# Designing a minibinder for a Corynebacterium DUF3806 domain-containing protein

Target: MLSMDIQQLDAETTAWKDSLLRAAQEAGFHFEPPKLFEDFETMVEQYKQAAASDPDIDVTDIQQMWGIVVGEYLREKMGMEWVVITDDYGTDLAILATAPNGDHVYSCPIIVVGKRFSPDYEPGQLEFFCNQFMVTSLAQLQ

Starting binder: RRFAETVSSRAALLAFLARLRRYVRGNSTSRYADRQRRLLDRLEAAARSGADDPALRDFLSPEDLRVLLV

Predicted complex (target, then binder):
């Protein structure tokens, strides 16, 4: 185990993830396109405007919530499972499936979403990620 | 294998790499940005000088895709 470790979620992590899912549902998040991506584009544009006035604005909670929402969309669409991955980049919550040949296909959606909170974000980047992740994962999982 | 089968020419591969480069530019402050840029530079150079008939899957390893799709 030199470069990657996969752990099932323990009860505490499951409860944390489920509390974010419930909070997102209560806040009216849409977990399916097109509204999922439309709402994300609106939120990131609002973030860019707010960050221009307050570069120290703390978006940790909203990044986690959006990451869980996007991750749950991909998990359900692709038949994946939530796990904790430790790799060269660190330890993160991920969605994962294992191919018949034993290869692992995964993404860390909180990390992916967090990267989009940037003044350099261009419209359509999250949707591009999701579509390309699904296409390449299908090819690998066969 | 729909994606890998539809990217079967050098021109299509280079177009896909250009789209990935646009995607990874979206976070210039990321600690991954230099690694992603260097990987794309190497892949583009290899695509321009390499075999005429590369399958995208054979050209982009699962590890490469994990690095780029972040």
């Amino acid at each position: 185990m030199l470069s990657m470790d996969i752990q099932q979620l323990d009860a505490e992590t499951t409860a944390w993830k489920d509390s974010l899912l419930r909070a997102a549902q209560e806040a009216g998040f849409h977990f399916e396109p097109p509204k999922l991506f439309e709402d994300f584009e609106t939120m990131v544009e609002q973030y860019k405007q707010a960050a221009a006035s307050d570069p120290d604005i703390d978006v940790t909670d909203i990044q986690q919530m959006w990451g869980i929402v996007v991750g749950e969309y991909l998990r359900e669409k692709m038949g994946m499972e939530w796990v904790v991955i430790t790799d060269d980049y660190g330890t993160d919550l991920a969605i994962l499936a294992t191919a018949p040949n034993g290869d692992h296909v995964y993404s860390c959606p909180i990390i992916v979403v967090g990267k989009r909170f940037s003044p350099d974000y261009e419209p359509g980047q999250l949707e591009f990620f999701c579509n390309q992740f699904m296409v390449t994962s299908l090819a690998q999982l066969q | 294998r729909r994606f890998a089968e539809t990217v079967s020419s050098r021109a299509a591969l280079l177009a896909f790499l250009a789209r990935l480069r646009r995607y990874v530019r979206g976070n210039s402050t990321s600690r991954y940005a230099d690694r992603q840029r260097r990987l794309l530079d190497r892949l583009e150079a290899a695509a321009r000088s390499g075999a005429d008939d590369p399958a995208l899957r054979d050209f982009l390893s699962p590890e490469d895709l994990r690095v780029l799709l972040v």

All structures and binding outcomes here are computed rather than measured, so they may be mistaken.

## Variant 1

What should R22E+Y23A do to binding? It is expected to weaken it relative to the starting design, our incumbent. In binder helix 2, Arg22 forms a salt bridge with target Glu122, while Tyr23 hydrogen-bonds to target Arg116 and lies against Gln125, Phe128 and Phe129. The variant cannot be placed reliably; charge repulsion and the missing ring are both plausible causes.

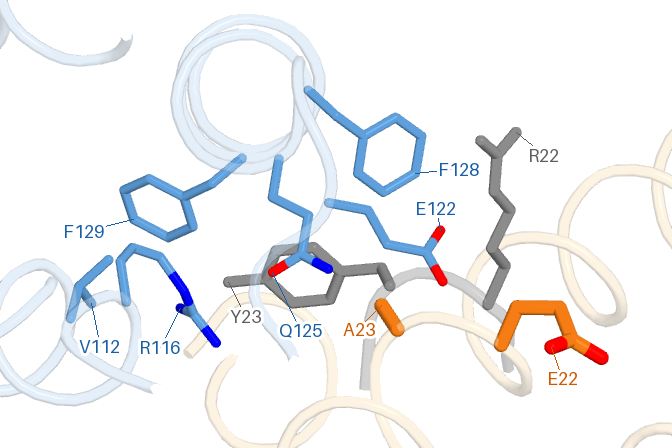
R22E+Y23A overlaid on the earlier pose near target Arg116, Glu122, Phe128 and Phe129, with old side chains gray, new ones orange and target residues blue. Throughout, dashed lines are the polar contacts of just the one model drawn; the text counts only contacts that most of the models share.

## Variant 2

Does R19L+L69M sacrifice binding strength? The prediction is that it does. Binder Arg19 in helix 2 rests on target Phe128, and Leu69 in helix 4 meets target Phe129 and Gln132. No dependable pose emerges, though shortening the arginine or exchanging branched leucine for flexible methionine could spoil the fit.

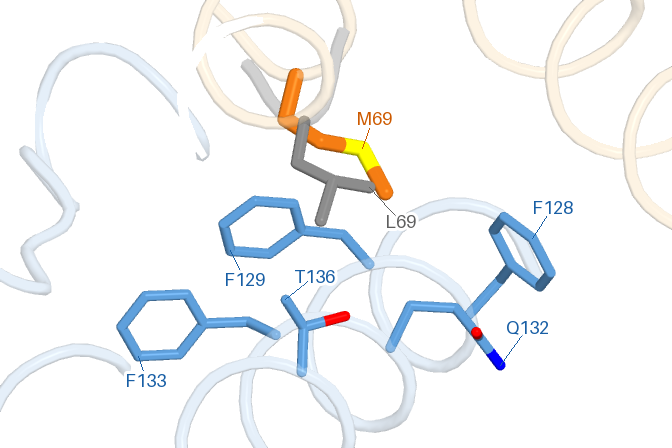
L69M beside target Phe129, Gln132 and Phe133.

## Variant 3

Is R1K+R2K+L20M+V70F likely to gain or lose affinity? It is predicted to lose. The binder's first two arginines make no lasting contact, but helix 2's Leu20 touches target Phe128, and terminal Val70 meets target Lys115 and Arg116. That makes the latter substitutions likelier suspects, although the variant's placement is uncertain.

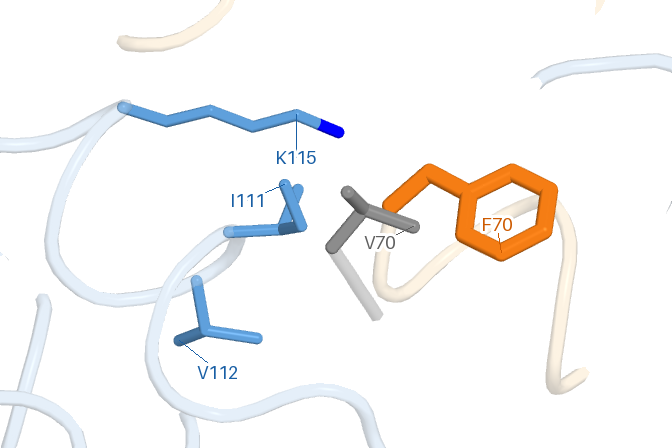
V70F near target Ile111, Val112 and Lys115.

## Variant 4

Does R2N+S30T compromise binding? No, it is predicted to match the incumbent, which stays. Binder Asn2 in helix 1 grazes target Val135. Loop residue Thr30 loses serine's hydrogen bond to target Lys115, and binder Arg31 loses its bond to the target's Tyr89 backbone, so neither bond seems essential.

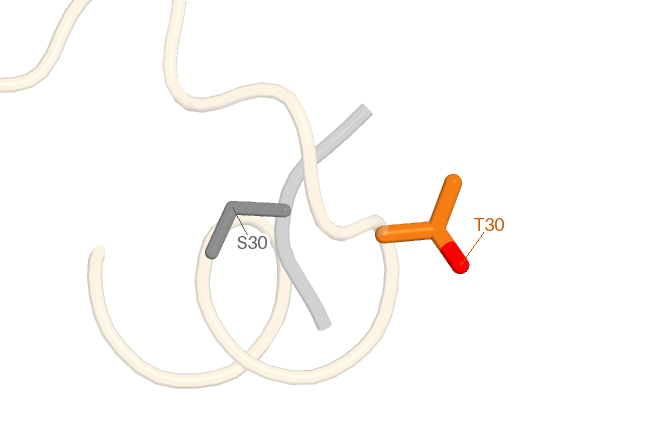
S30T, with the old binder overlaid on the new pose and no target residue close enough to draw.

## Variant 5

Would F3N+Y32L be an upgrade? It is a predicted downgrade, with no trustworthy pose. Binder Phe3 in helix 1 has no steady contact to lose, whereas Tyr32 in helix 3 leans on target Tyr89. Leucine may replace that ring poorly.

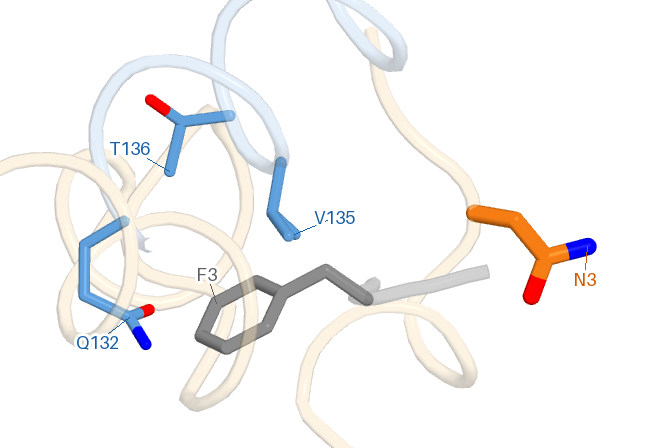
F3N overlaid on the earlier pose near target Gln132, Val135 and Thr136.

## Variant 6

Is G26R+Y32E worth keeping? No, modelled binding declines. The binder's loop residue Gly26 only skims target Ser118 and Asp120, and arginine adds considerable bulk there. Glutamate removes the ring facing target Tyr89 and may repel nearby Asp87, but no reliable pose confirms either idea.

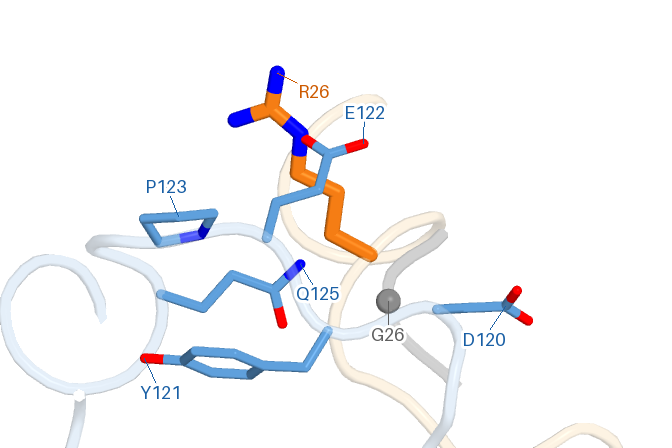
G26R overlaid on the earlier pose near target Asp120, Glu122 and Gln125.

## Variant 7

What effect should we expect from L69N+V70W? Binding is expected to diminish, and the placement becomes uncertain. Polar asparagine probably suits target Phe129 less well than binder Leu69 does, while tryptophan may overfill Val70's place beside target Lys115.

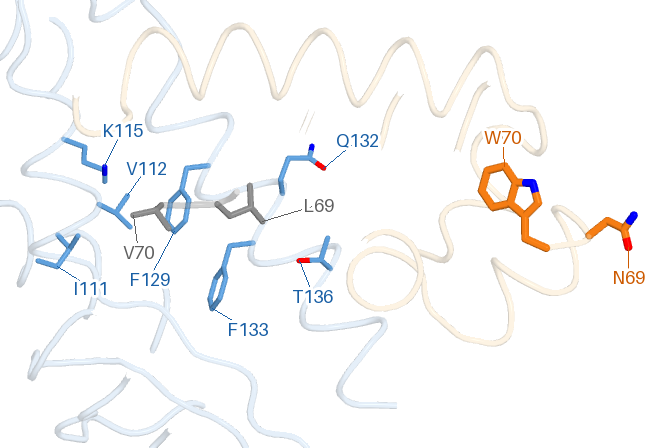
L69N+V70W overlaid on the earlier pose near target Lys115, Phe129 and Gln132.

## Variant 8

Does G26N+Y32M cost binding strength? Yes, according to the prediction, which yields no settled pose. The binder again loses both its flexible loop glycine and the ring against target Tyr89, so their effects remain entangled.

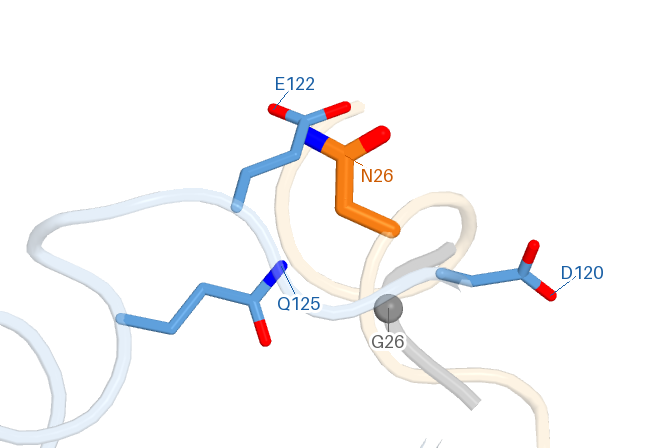
G26N overlaid on the earlier pose near target Asp120, Glu122 and Gln125.

## Variant 9

Should F3L+R31H+L69S+V70A raise or lower affinity? The predicted affinity falls, and the pose is unresolved. Histidine may not reach the target's Tyr89 backbone as binder Arg31 does from helix 3. Serine and alanine also shrink the binder surface facing target Phe129 and Lys115, while Phe3 has little contact to surrender.

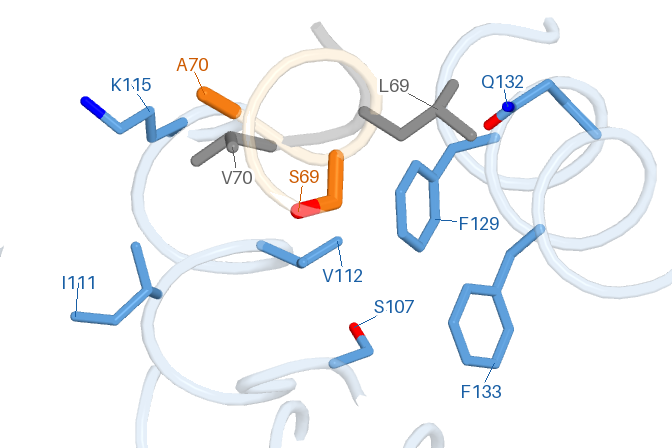
L69S+V70A near target Lys115, Phe129 and Gln132.

## Variant 10

Does F3I+Y32W set binding back? No, it computes as roughly equal, and the incumbent stays. Binder Ile3 brushes target Ala139, and Trp32 preserves the contact with target Tyr89, suggesting that one broad ring can stand in for another.

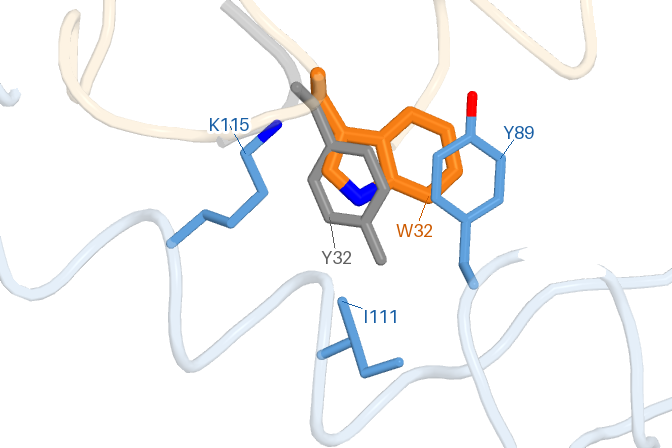
Y32W beside target Tyr89, Ile111 and Lys115.

## Variant 11

Would swapping in R2Y+Y32R improve matters? Yes, it is a predicted upgrade and becomes the incumbent. Previously unengaged, binder position 2 now lies against target Ala139 and Gln140, with a backbone hydrogen bond to Thr136. Arg32 retains the contact with target Tyr89, as arginine's flat, charged tip often can with rings. Binder Tyr23 also gains a backbone bond to target Arg116. Neither substitution can claim sole credit.

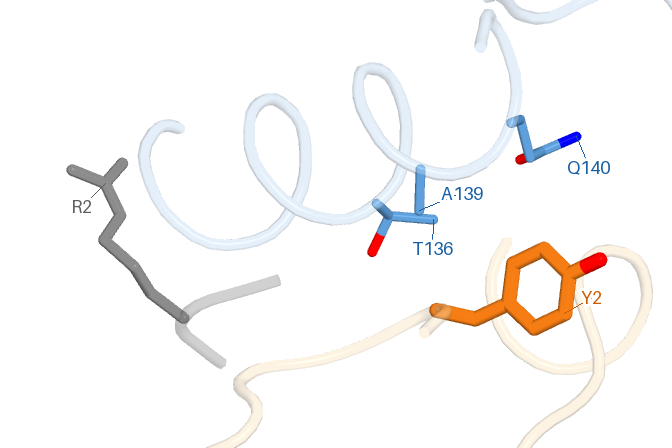
R2Y near target Thr136, Ala139 and Gln140, with the old binder overlaid on the new pose.

## Variant 12

Does N27S+R35M merit adoption? No, predicted binding drops. In the binder's loop, Ser27 loses asparagine's hydrogen bond and packing with target Lys115. In helix 3, Met35 touches target Tyr89 but loses arginine's hydrogen bond. Binder Tyr23 and Val70 also shed contacts, and a new bond from Arg66 to target Tyr106 apparently cannot compensate.

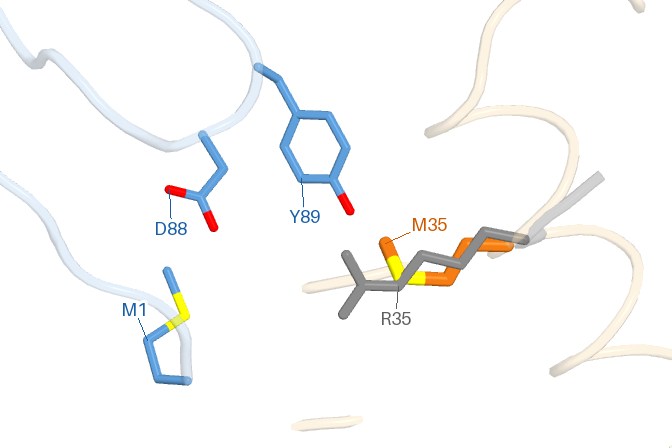
R35M near target Asp88 and Tyr89.

## Variant 13

What is the expected effect of R66L+V70N? It is expected to enhance binding, and takes over as incumbent. In binder helix 4, Leu66 trades arginine's contact with target Tyr106 for Val105, Phe133 and Thr136, a largely nonpolar patch that should suit leucine. Asn70 leaves target Lys115 and Arg116 to hydrogen-bond with Ser107 and the Tyr106 backbone. Binder Arg32 also gains a salt bridge to target Asp87, and Leu69 reaches target Phe133.

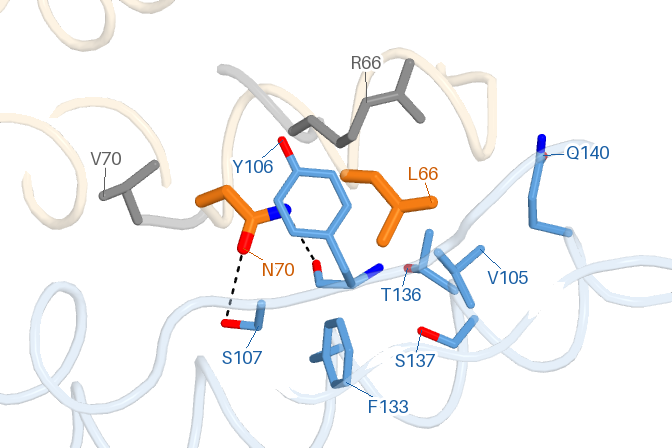
R66L+V70N among target Val105, Tyr106, Ser107, Phe133 and Thr136.

## Variant 14

Does F16Y+G26T give up binding strength? No, predicted strength is preserved, but the pair is not adopted. In binder helix 2, Tyr16 keeps phenylalanine's contacts with target Phe128 and Gln132 and adds a hydrogen bond to the latter. Binder Thr26 settles against target Arg116 and bonds to Gln125. Why these additions bring no gain is unclear.

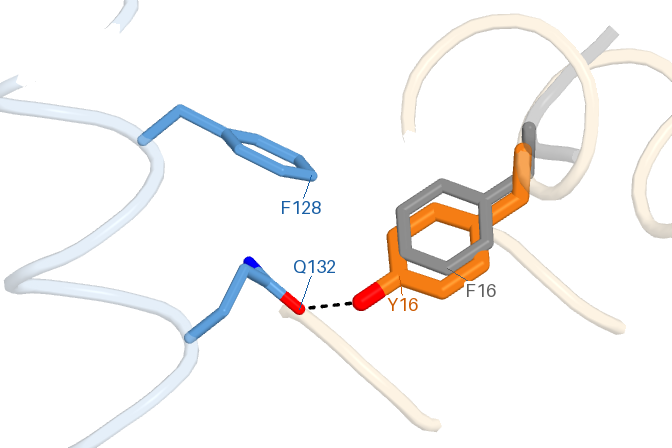
F16Y beside target Phe128 and Gln132.

## Variant 15

Will F3L+N70Q gain or lose affinity? Probably neither, the prediction suggests, so the incumbent stays. Binder Leu3 loses a faint contact with target Val135. Gln70 gives up target Ser107 but still hydrogen-bonds to Tyr106, so either amide seems serviceable.

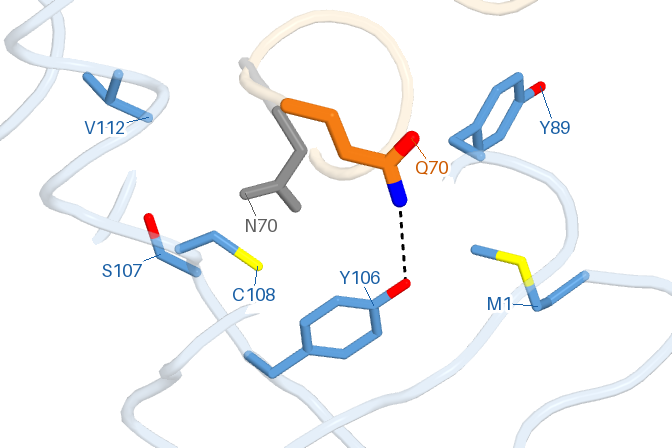
N70Q near target Tyr106 and Ser107.

## Variant 16

Does R19F+R22Y compromise binding? Yes, severely in the prediction, leaving no credible pose. Binder Arg19 lies on target Phe128, while Arg22 pairs with target Glu122 and makes a backbone bond to Gln125. Tyrosine cannot supply that salt bridge, and losing both positive charges may matter against this acidic target.

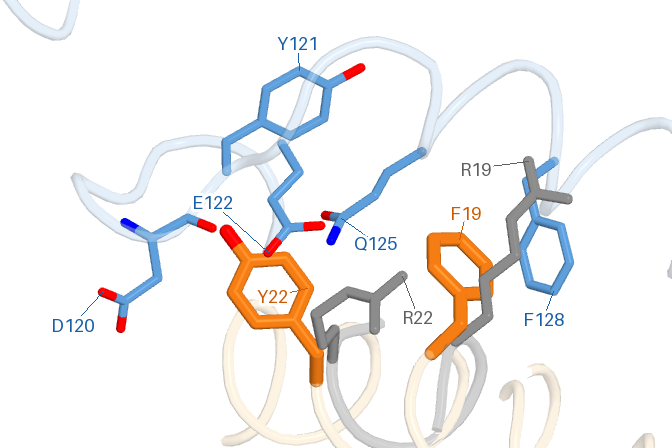
R19F+R22Y overlaid on the earlier pose near target Glu122, Gln125 and Phe128.

## Variant 17

Would L66V+L69I be a step up? It is a large predicted downgrade. Binder Val66 keeps target Thr136 but no longer reaches Val105 or Phe133, whereas Ile69 retains leucine's partners. Binder Arg22 and Asn27 lose contacts too. Shorter reach may contribute, as may the poorer helix-forming tendency of both beta-branched replacements.

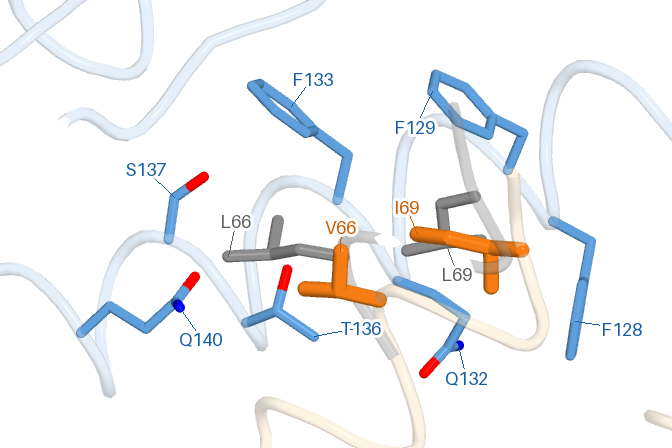
L66V+L69I facing target Phe129, Gln132, Phe133 and Thr136.

## Variant 18

Would Y23F+L65N be worth retaining? No, computed binding declines. Binder Phe23 keeps the aromatic contacts and adds target Val112, but loses the side-chain hydrogen bond to Arg116. In helix 4, Asn65 adds a bond to target Thr136 while offering less nonpolar surface than leucine. Binder Asn70 also loses target Ser107, and binder Glu63 approaches target Asp103, a potentially repulsive pairing.

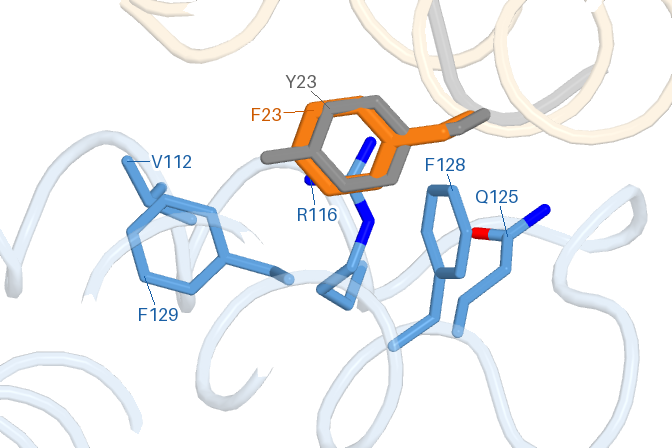
Y23F among target Val112, Arg116, Phe128 and Phe129.

## Variant 19

What should T6Q+F16Y+R25D+G26T do to binding? It is expected to strengthen it greatly, and becomes the incumbent. Binder Tyr16 and Thr26 repeat their hydrogen bonds to target Gln132 and Gln125. Gln6 in helix 1 newly grazes target Gln132 and Val135, while Asp25 in helix 2 drops arginine's faint contact with target Asp120. Binder Asn27 gains target Ser118, though Arg22 and Asn70 lose some contacts.

Since F16Y+G26T alone makes no predicted difference, the gain appears to need T6Q, R25D or both, perhaps in concert with that pair. The contacts do not explain its size.

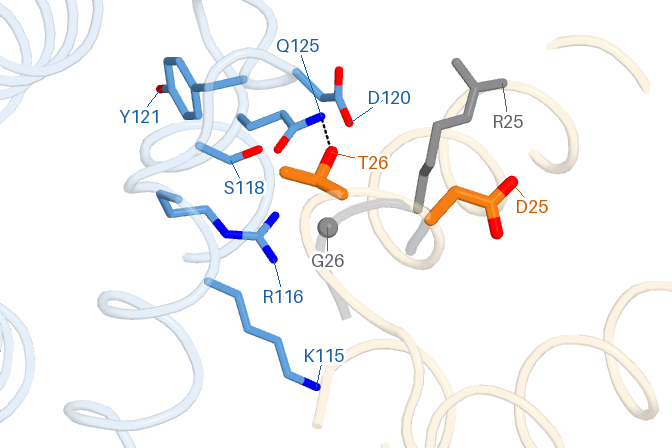
R25D+G26T near target Arg116, Ser118, Asp120 and Gln125.

## What the target wants

The best design is variant 19, with a confidently modelled interface and far better predicted binding than the start. It carries R2Y+T6Q+F16Y+R25D+G26T+Y32R+R66L+V70N.

Final binder: RYFAEQVSSRAALLAYLARLRRYVDTNSTSRRADRQRRLLDRLEAAARSGADDPALRDFLSPEDLLVLLN

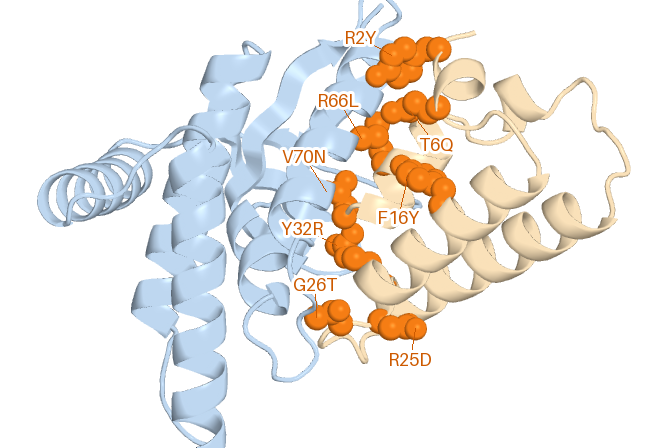
The final complex, with the target pale blue, the binder pale orange and side chains that differ from the start as orange spheres.

The predictions favor covering target Phe128, Phe129 and Phe133 with rings and leucines: binder Tyr16, Leu20 and Tyr23 from helix 2, and Leu66 and Leu69 from helix 4. Binder Leu65, Pro62, Tyr2 and Phe3 extend that cover along the target helix from Val135 to Gln140.

Around this core, they favor binder arginines: Arg19 against target Phe128, Arg22 paired with Glu122, and Arg31 and Arg32 beside Tyr89, the latter also pairing with Asp87. An aromatic residue also serves at binder position 32. Thr26 and Asn27 suit the target surface around Lys115 and Arg116, and an amide at binder position 70 can bond to target Tyr106. Gln6 and Asp25 are worth retaining, though their roles are unexplained.

The predictions discourage replacing Arg19, Arg22, Tyr23 or Leu69, shortening Leu66, putting leucine, methionine or glutamate at binder position 32, and ending the binder with a bulky ring. Because every variant combines substitutions, these cautions about individual positions remain inferences.